# Designing a nanobody against a HigA2-like helix-turn-helix domain

The target is a HigA2-like helix-turn-helix domain-containing protein from Nocardia, possibly just one domain of it.

Target sequence: MAARAPLDKDERALRLQLMEAIDNERAQRCLNITEAAGLLGVRRPEYSYLVNQHVDRLSLSKLLSWARTMGVNYKLSLEISSPPQ

Starting nanobody, numbered sequentially along the chain: QVQLVESGGGLVQAGASLRLSCAASGSLVDSDNASMGWYRQAPGKQRELVAAIRNDGSKTNYADSVKGRFTISRDRAKNMVYLQMNSLKPEDTAVYYCNFFLFLEGGGENSWGQGTQVTVSS

Structure prediction before any mutation:
Amino acid sequence: MAARAPLDKDERALRLQLMEAIDNERAQRCLNITEAAGLLGVRRPEYSYLVNQHVDRLSLSKLLSWARTMGVNYKLSLEISSPPQ
Amino acid sequence: QVQLVESGGGLVQAGASLRLSCAASGSLVDSDNASMGWYRQAPGKQRELVAAIRNDGSKTNYADSVKGRFTISRDRAKNMVYLQMNSLKPEDTAVYYCNFFLFLEGGGENSWGQGTQVTVSS
Repeated sequence: MAARAPLDKDERALRLQLMEAIDNERAQRCLNITEAAGLLGVRRPEYSYLVNQHVDRLSLSKLLSWARTMGVNYKLSLEISSPPQ
Repeated sequence: QVQLVESGGGLVQAGASLRLSCAASGSLVDSDNASMGWYRQAPGKQRELVAAIRNDGSKTNYADSVKGRFTISRDRAKNMVYLQMNSLKPEDTAVYYCNFFLFLEGGGENSWGQGTQVTVSS
């Protein structure tokens, strides 16, 4: 199996933030893991990657979709700074 | 599909108590795959969770800001949810909305009441 490049540090941090926010929303609404997986249209083991912080198993695009379905409020922005003089 | 009617809001002094009530009606109001709750929205702020309870009463959750002061409860026979609000603070001033959340495979559905104003004067 070919080795994969390490996940970018900024993307890793963003994935972890989304994973925590999604599971916090699940808990706030009093859903169990099985019910959250059902809500997201996924199998329970796939949702468990989120709970167990398997950051490499869940893509950013998937996490953004799950956040919307779970009702997480978020705003994404990218700030591009000027190089220093 | 679910209709929600809130009551019990009003103007009170800091330190007072209020009890909010929400009557739910419609299809699927008795579903075990549902939760009810209270959200609030102050001017210029986002709507936030205050408290939630499963339709079967098995689990509750509270925002950190209201823990120990607010209690959510449910009368399943009457499809009512209540929020007992003790030790009210000016920061609790908001419109309080009842919420019914039905979680279905592949998606969920929210129903909202029209809201009831709670104003806490210092």

All structures and binding effects described here were computed rather than measured, so however plausible, they remain predictions.

## Trial 1

The starting design served as the first baseline. Its asparagine 33 was changed to tyrosine and glycine 108 to phenylalanine. Asn33, in CDR1, had no consistent partner, while Gly108, in CDR3, grazed the target's Leu39.

The predicted effect was strongly negative. No reliable binding pose emerged, and the sparse original contacts did not explain why.

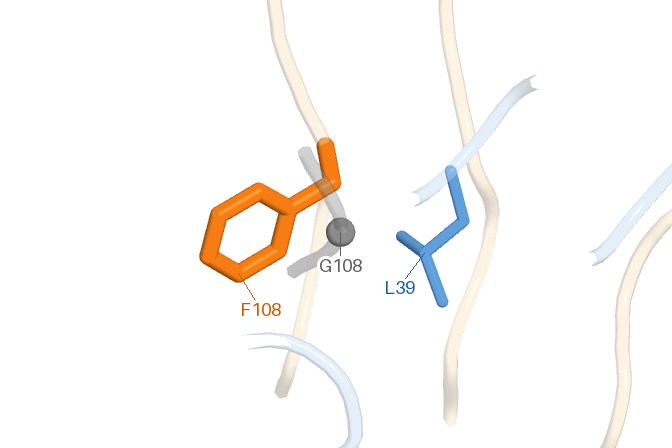
Glycine 108 to phenylalanine, overlaid on the baseline pose near target Leu39, with the old residue gray, the new one orange and the target blue. Throughout, dashed lines are the polar contacts of just the one model drawn; some don't hold up in repeat predictions, and the text doesn't count them.

## Trial 2

The binder's asparagine 61 became glycine, and glycine 106 became tyrosine. Asn61, in CDR2, had lightly touched target Ala27, Gln28 and Cys30. Gly106, in CDR3, had shared a backbone hydrogen bond with target Gly38.

Computed binding went down sharply, and the nanobody could not be placed with confidence. A tyrosine ring may not fit where two backbones approach so closely, although losing Asn61 could also have mattered.

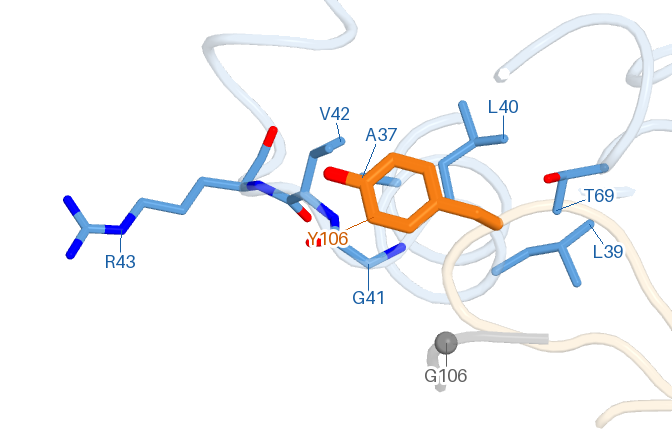
Glycine 106 to tyrosine, overlaid on the baseline pose beside target Ala37, Leu39, Leu40 and Gly41.

## Trial 3

Serine 35 was mutated to glycine and glycine 106 to proline. The binder's Ser35, in CDR1, had hydrogen-bonded to the backbone of target Arg29, and Gly106 to that of target Gly38.

This variant scored below the baseline and had no dependable pose. Either mutation could have cost a hydrogen bond: glycine has no hydroxyl, while proline lacks a backbone NH and restricts loop shape.

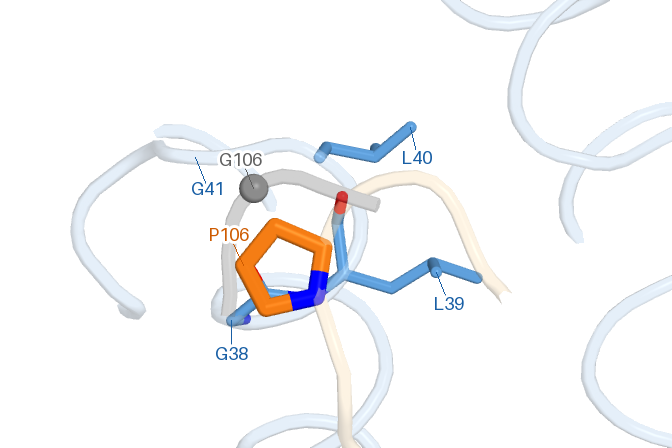
Glycine 106 to proline, overlaid on the baseline pose near target Gly38 through Gly41.

## Trial 4

Two CDR3 mutations were paired, glutamate 105 to arginine and asparagine 110 to histidine. Glu105 had brushed target Gly38, and Asn110 had hydrogen-bonded to target Arg29.

The pair was expected to reduce affinity, and the complex became uncertain. Reversing a charge in the loop or disturbing the bond to Arg29 might have been responsible.

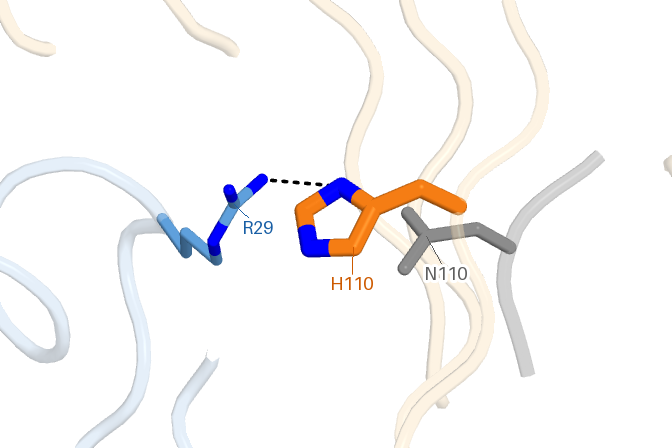
Asparagine 110 to histidine, shown with target Arg29.

## Trial 5

The binder's phenylalanine 103 was changed to histidine and asparagine 110 to threonine. Phe103, in CDR3, had rested against target Leu31 and Glu35, while Asn110 had bonded to target Arg29.

Predicted binding fell steeply, leaving no trustworthy pose. Histidine is more polar than phenylalanine and may have covered Leu31 poorly, though the threonine's share could not be separated.

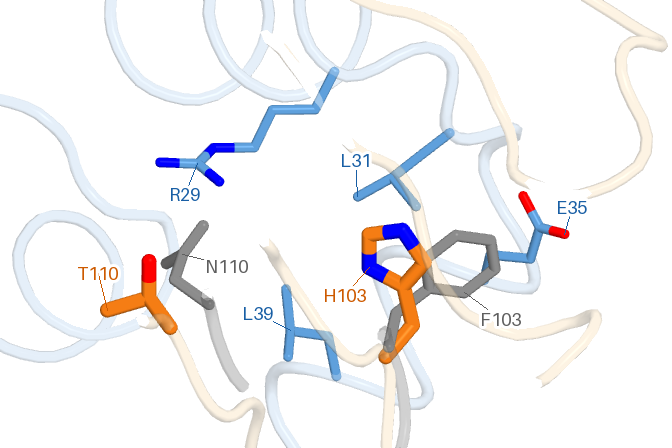
Phenylalanine 103 to histidine and asparagine 110 to threonine, with target Arg29, Leu31, Glu35 and Leu39.

## Trial 6

Lysine 59 became alanine, and glycine 108 became arginine. The binder's Lys59, in CDR2, had lain against target Cys30, and Gly108 had only skimmed target Leu39.

The predicted effect was positive, and this design became the baseline. Ala59 kept the Cys30 contact, suggesting that a long, charged side chain was unnecessary there. Arg108 packed against target Leu39 and Thr69 and hydrogen-bonded to the backbones of Arg68 and Thr69, while the binder's Phe101 gained target Met70.

This wider reach may have outweighed three lost hydrogen bonds, from the binder's Gly106, Gly107 and Asn110 to target Gly38, Leu39 and Arg29, respectively. Neither mutation was tested alone.

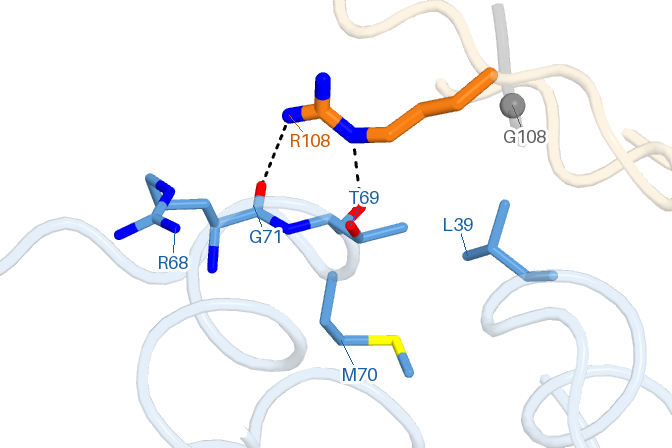
Glycine 108 to arginine, with target Leu39, Arg68, Thr69, Met70 and Gly71.

## Trial 7

In CDR3, asparagine 99 was mutated to valine and glutamate 105 to leucine. In the new baseline, Asn99 had hydrogen-bonded to target Arg29, and Glu105 had packed against target Gly38.

The variant scored far below the baseline, without a credible pose. Valine's side chain cannot accept a hydrogen bond, so Arg29 may have lost a partner. Removing the charge at binder position 105 may also have contributed.

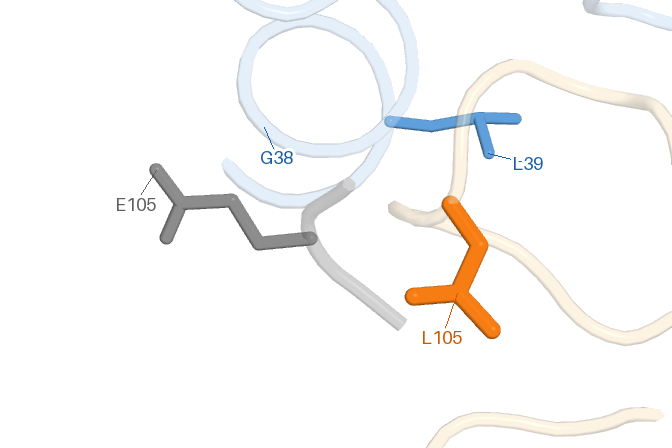
Glutamate 105 to leucine, overlaid on the baseline pose beside target Gly38 and Leu39.

## Trial 8

The binder's phenylalanine 101 became tyrosine, and phenylalanine 103 became valine. Phe101 had contacted target Arg29, Leu31, Leu39 and Met70, while Phe103 had covered Leu31, Glu35 and Leu39.

Computed binding went down, and the nanobody shifted. Tyr101 hydrogen-bonded to target Glu25 and packed against Glu25, Gln28 and Arg29, while Val103 touched only Arg29. The binder's Arg108 gained a salt bridge to target Glu25, but its Leu49 and Ala59 lost their packing. The new polar contacts apparently did not repay abandoning the target's two leucines.

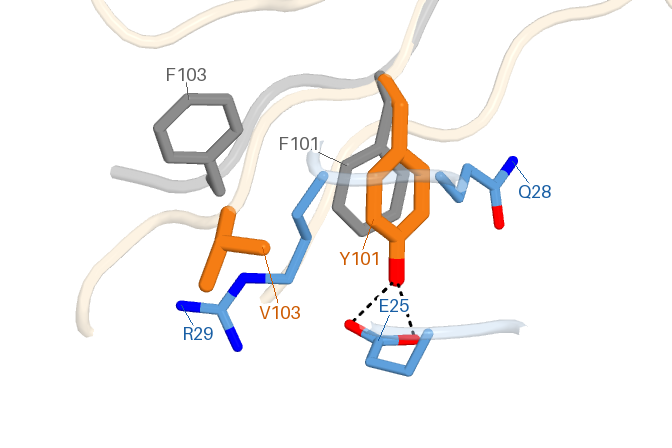
Phenylalanine 101 to tyrosine and phenylalanine 103 to valine, with the old binder overlaid on the new pose near target Glu25, Gln28 and Arg29.

## Trial 9

Arginine 54 was changed to glutamine and glycine 107 to serine. The binder's Arg54, in CDR2, had packed against target Cys30, hydrogen-bonded to its backbone and formed a salt bridge with target Glu35. Gly107 had grazed target Leu39.

These mutations were expected to reduce affinity greatly. Gln54 preserved both Cys30 interactions but offered Glu35 only a neutral hydrogen bond. Ser107 found no stable partner, and the binder's Arg108 lost its bonds to target Arg68 and Thr69. Both the missing charge pair and an altered CDR3 shape were plausible causes.

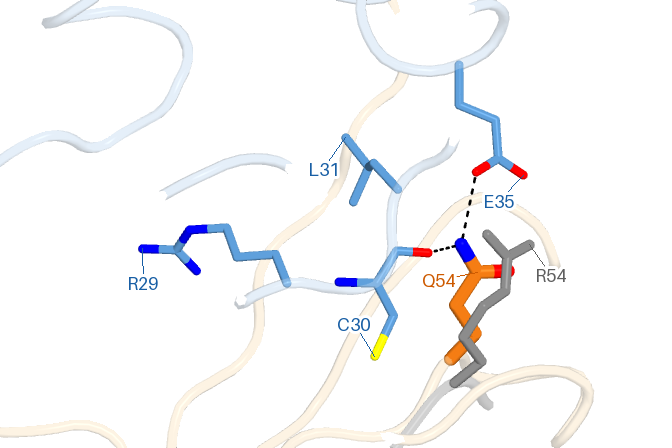
Arginine 54 to glutamine, with target Arg29, Cys30, Leu31 and Glu35.

## Trial 10

The binder's serine 35 became phenylalanine, and arginine 54 became isoleucine. Ser35 had bonded to the backbone of target Arg29, while Arg54 had engaged target Cys30 and Glu35.

The predicted effect was heavily negative, with no well-defined pose. Isoleucine could supply neither of arginine's polar interactions, and phenylalanine may have been too large for the serine's place.

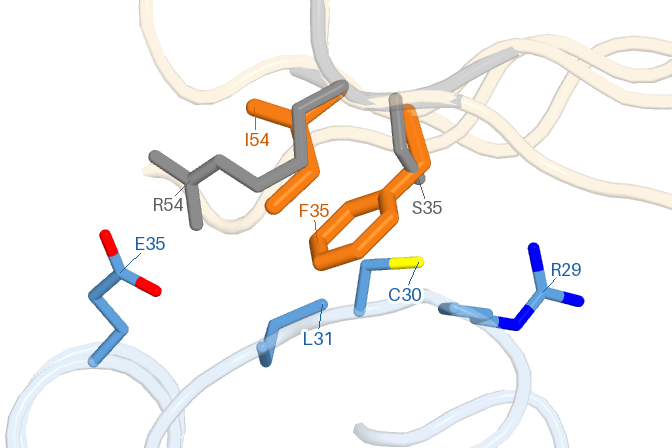
Serine 35 to phenylalanine and arginine 54 to isoleucine, overlaid on the baseline pose near target Arg29, Cys30, Leu31 and Glu35.

## Trial 11

Serine 35 was mutated to valine and arginine 108 to valine. The binder's Ser35 had bonded to the backbone of target Arg29. Arg108 had packed against target Leu39 and Thr69 and bonded to the Arg68 and Thr69 backbones.

Computed binding went up, so both valines joined Ala59 in the baseline. The pose shifted, placing Val35 against target Leu31 and Val108 against target Gly38.

Target Arg29 changed partners. It left the binder's Asn99 and Phe101, hydrogen-bonded to framework Tyr39, and packed against framework Leu49 and CDR2 Ala52. Phe101 also lost target Met70. The gain probably reflected compact nonpolar packing and this new seat for Arg29, and could not be assigned to either valine alone.

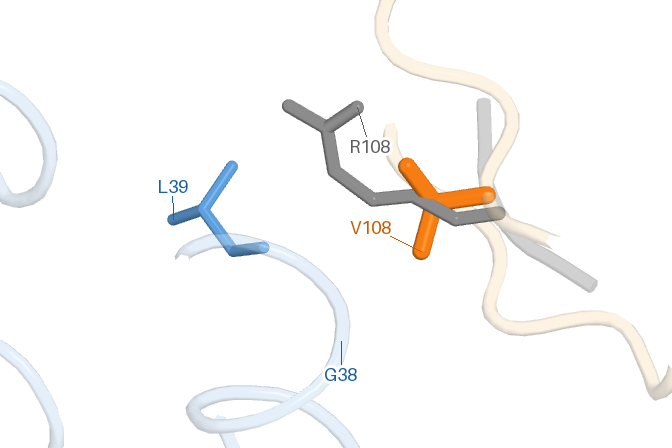
Arginine 108 to valine, with the old binder overlaid on the new pose beside target Gly38 and Leu39.

## Trial 12

In CDR2, alanine 52 became arginine and arginine 54 became isoleucine. Ala52 had sat against target Arg29 and Cys30, while Arg54 had retained its interactions with target Cys30 and Glu35.

This design scored well below the baseline and yielded no convincing pose. An arginine at 52 may have crowded and repelled the target's Arg29, while Ile54 again removed the salt bridge.

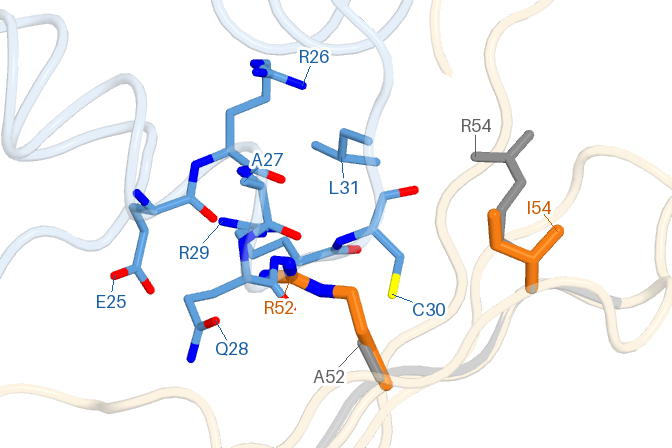
Alanine 52 to arginine and arginine 54 to isoleucine, overlaid on the baseline pose along target Glu25 through Leu31.

## Trial 13

The binder's arginine 54 was changed to phenylalanine and phenylalanine 103 to tyrosine. Arg54 had held target Cys30 and Glu35, and Phe103 had lain along target Thr34, Glu35 and Gly38.

A large drop in affinity was predicted, and the pose was unresolved. A ring at 54 could not replace the charge pairing, which may have sufficed to explain the loss. The effect of the hydroxyl at 103 remained unknown.

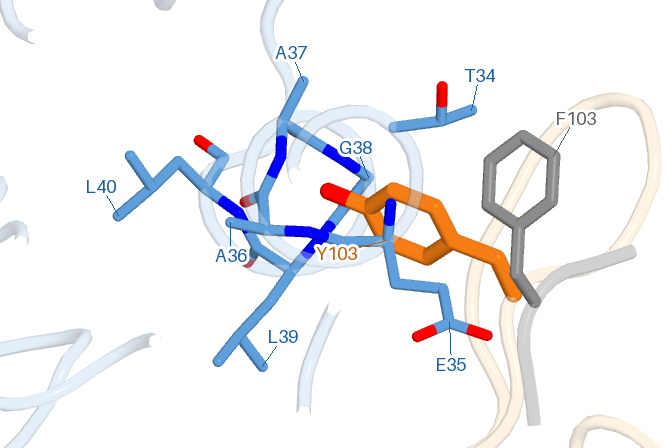
Phenylalanine 103 to tyrosine, overlaid on the baseline pose along target Thr34 through Leu40.

## Trial 14

Alanine 52 became serine, and arginine 54 became asparagine. The binder's Ala52 had touched target Arg29 and Cys30, and Arg54 had bridged target Cys30 and Glu35.

Computed binding went down markedly, and no pose was reliable. Asparagine is polar but short and uncharged. Together with the glutamine, isoleucine and phenylalanine variants, this suggested that position 54 needed arginine's charge and reach, although each had carried a second mutation.

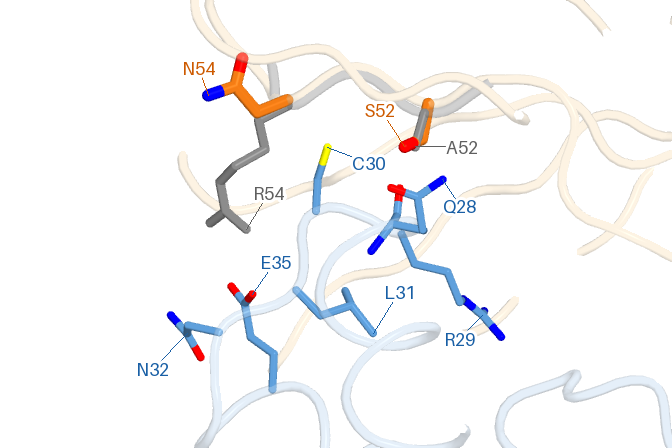
Alanine 52 to serine and arginine 54 to asparagine, overlaid on the baseline pose near target Gln28 through Asn32 and Glu35.

## Trial 15

The binder's phenylalanine 103 was mutated to leucine and asparagine 110 to histidine. Phe103 had covered target Thr34, Glu35 and Gly38, while Asn110 had only brushed target Leu39.

The predicted effect was roughly neutral, and the baseline stayed. Leu103 kept Thr34 and Glu35 but not Gly38, and His110 packed against Leu39. A sizeable nonpolar side chain seemed adequate at 103, unless the histidine masked a loss. Histidine may have been easier to accept than in trial 4 because Asn110 no longer bonded to target Arg29.

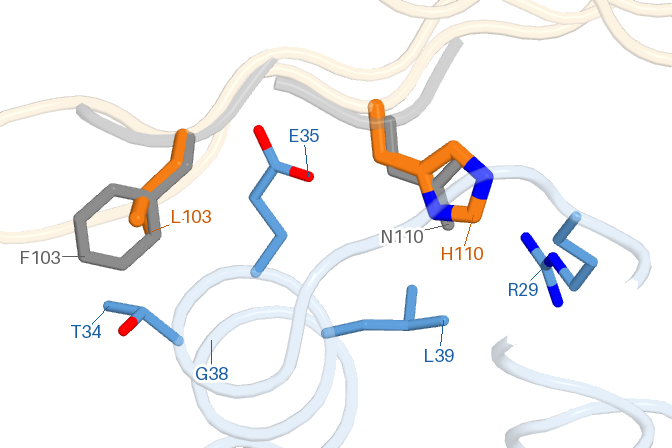
Phenylalanine 103 to leucine and asparagine 110 to histidine, with target Arg29, Thr34, Glu35, Gly38 and Leu39.

## Trial 16

Valine 35 was changed to leucine and phenylalanine 101 to tyrosine. The binder's Val35 had touched target Leu31, and Phe101 had packed against target Leu31, Glu35 and Leu39.

The mutations were expected to reduce affinity. Leu35 reached both Cys30 and Leu31 on the target. Tyr101 kept the ring's contacts and added hydrogen bonds to the Glu35 and Leu39 backbones. However, the binder's Ala52 and Arg54 stopped packing against Cys30, so the added bulk may have pushed CDR2 away.

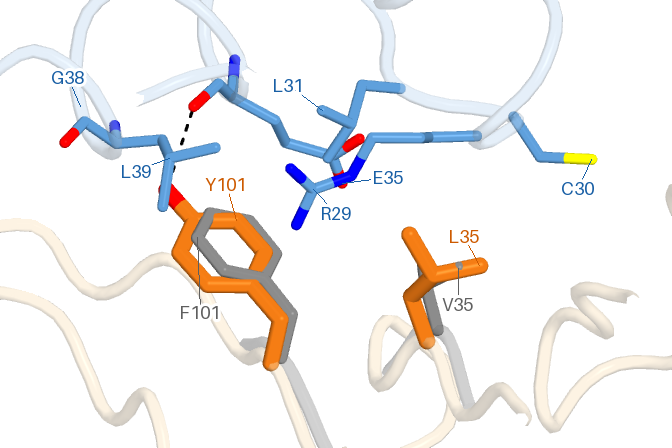
Valine 35 to leucine and phenylalanine 101 to tyrosine, with target Arg29, Cys30, Leu31, Glu35, Gly38 and Leu39.

## Trial 17

The binder's phenylalanine 101 became glycine, and phenylalanine 103 became leucine. Phe101 had covered target Leu31, Glu35 and Leu39, and Phe103 had covered Thr34, Glu35 and Gly38.

The variant scored far below the baseline and could not be positioned reliably. Since Leu103 had been tolerated in trial 15, the likelier cause was Gly101, which left no side chain to cover the target's leucines.

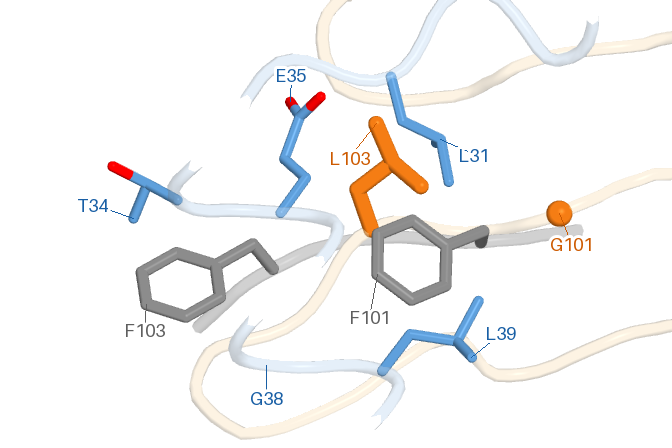
Phenylalanine 101 to glycine and phenylalanine 103 to leucine, with target Leu31, Thr34, Glu35, Gly38 and Leu39.

## Trial 18

Alanine 59 was mutated to leucine and valine 108 to leucine. The binder's Ala59 had rested on target Cys30, and Val108 on target Gly38.

Computed binding was essentially unchanged, so the baseline was kept. Leu59 still packed against Cys30, while Leu108 only skimmed Gly38 and Leu39. Both sites apparently had room for a larger side chain but little use for it.

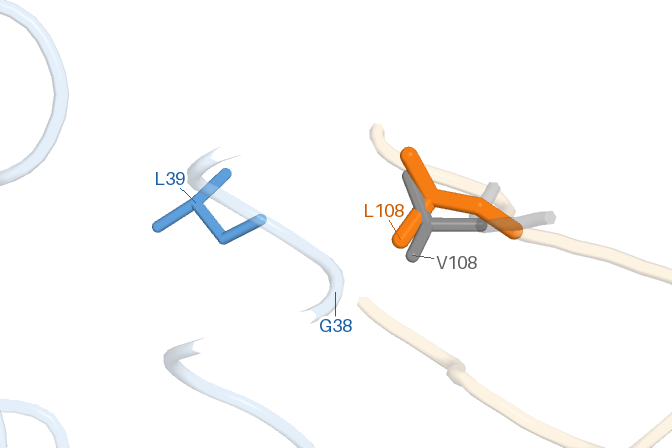
Valine 108 to leucine, beside target Gly38 and Leu39.

## Trial 19

The binder's alanine 52 became asparagine, and asparagine 61 became lysine. Ala52 had contacted target Arg29 and Cys30. Asn61 had hydrogen-bonded to the backbone of target Ala27 and packed against Gln28 and Cys30.

The predicted effect was strongly negative. Asn52 bonded to the Gln28 backbone, but Lys61 only grazed the former partners of Asn61. The binder's Val35 moved from target Leu31 to Arg29 and Cys30. Target Arg29 also gained the binder's Phe101 but lost its Tyr39 and Leu49. Unseating Arg29 and losing the Ala27 bond probably outweighed the new contacts.

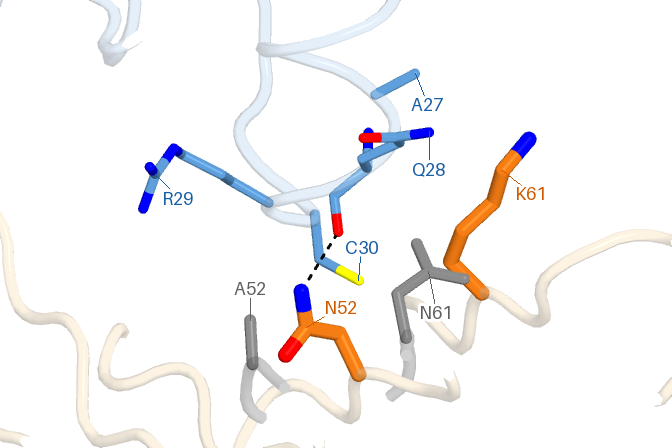
Alanine 52 to asparagine and asparagine 61 to lysine, with target Ala27, Gln28, Arg29 and Cys30.

## The final design and the target's preferences

The best design came from trial 11. It differed from the start by serine 35 to valine, lysine 59 to alanine and glycine 108 to valine. Its predicted binding was far better than the start's, with moderate confidence in the modelled interface.

Final sequence: QVQLVESGGGLVQAGASLRLSCAASGSLVDSDNAVMGWYRQAPGKQRELVAAIRNDGSATNYADSVKGRFTISRDRAKNMVYLQMNSLKPEDTAVYYCNFFLFLEGGVENSWGQGTQVTVSS

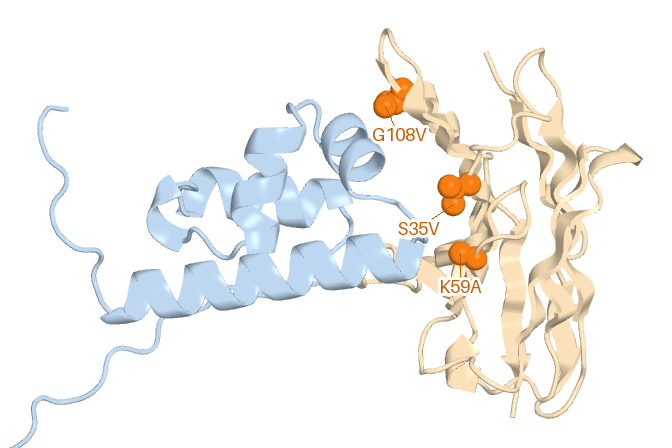
The whole final complex, with the target pale blue, the binder pale orange and side chains that differ from the start as orange spheres.

Because mutations always came in pairs, preferences at single positions were inferences. The predictions favored a long, positive side chain at binder position 54, where arginine joined the target's Cys30 backbone to Glu35. They also favored nonpolar cover for target Leu31 and the Thr34 to Leu39 stretch, with phenylalanine at binder position 101, phenylalanine or leucine at 103, and a compact valine at 35.

Along target Ala27 to Cys30, the predictions favored a small Ala52, a hydrogen-bonding Asn61, and framework Tyr39 and Leu49 to receive Arg29. Binder positions 59 and 108 were more permissive, accepting leucine in place of alanine and valine.

The predictions argued against removing the charge at binder position 54, enlarging 52, and stripping the ring from 101 or adding a hydroxyl to it. They also discouraged trading close packing around the target's Arg29, Cys30 and Leu31 for extra hydrogen bonds.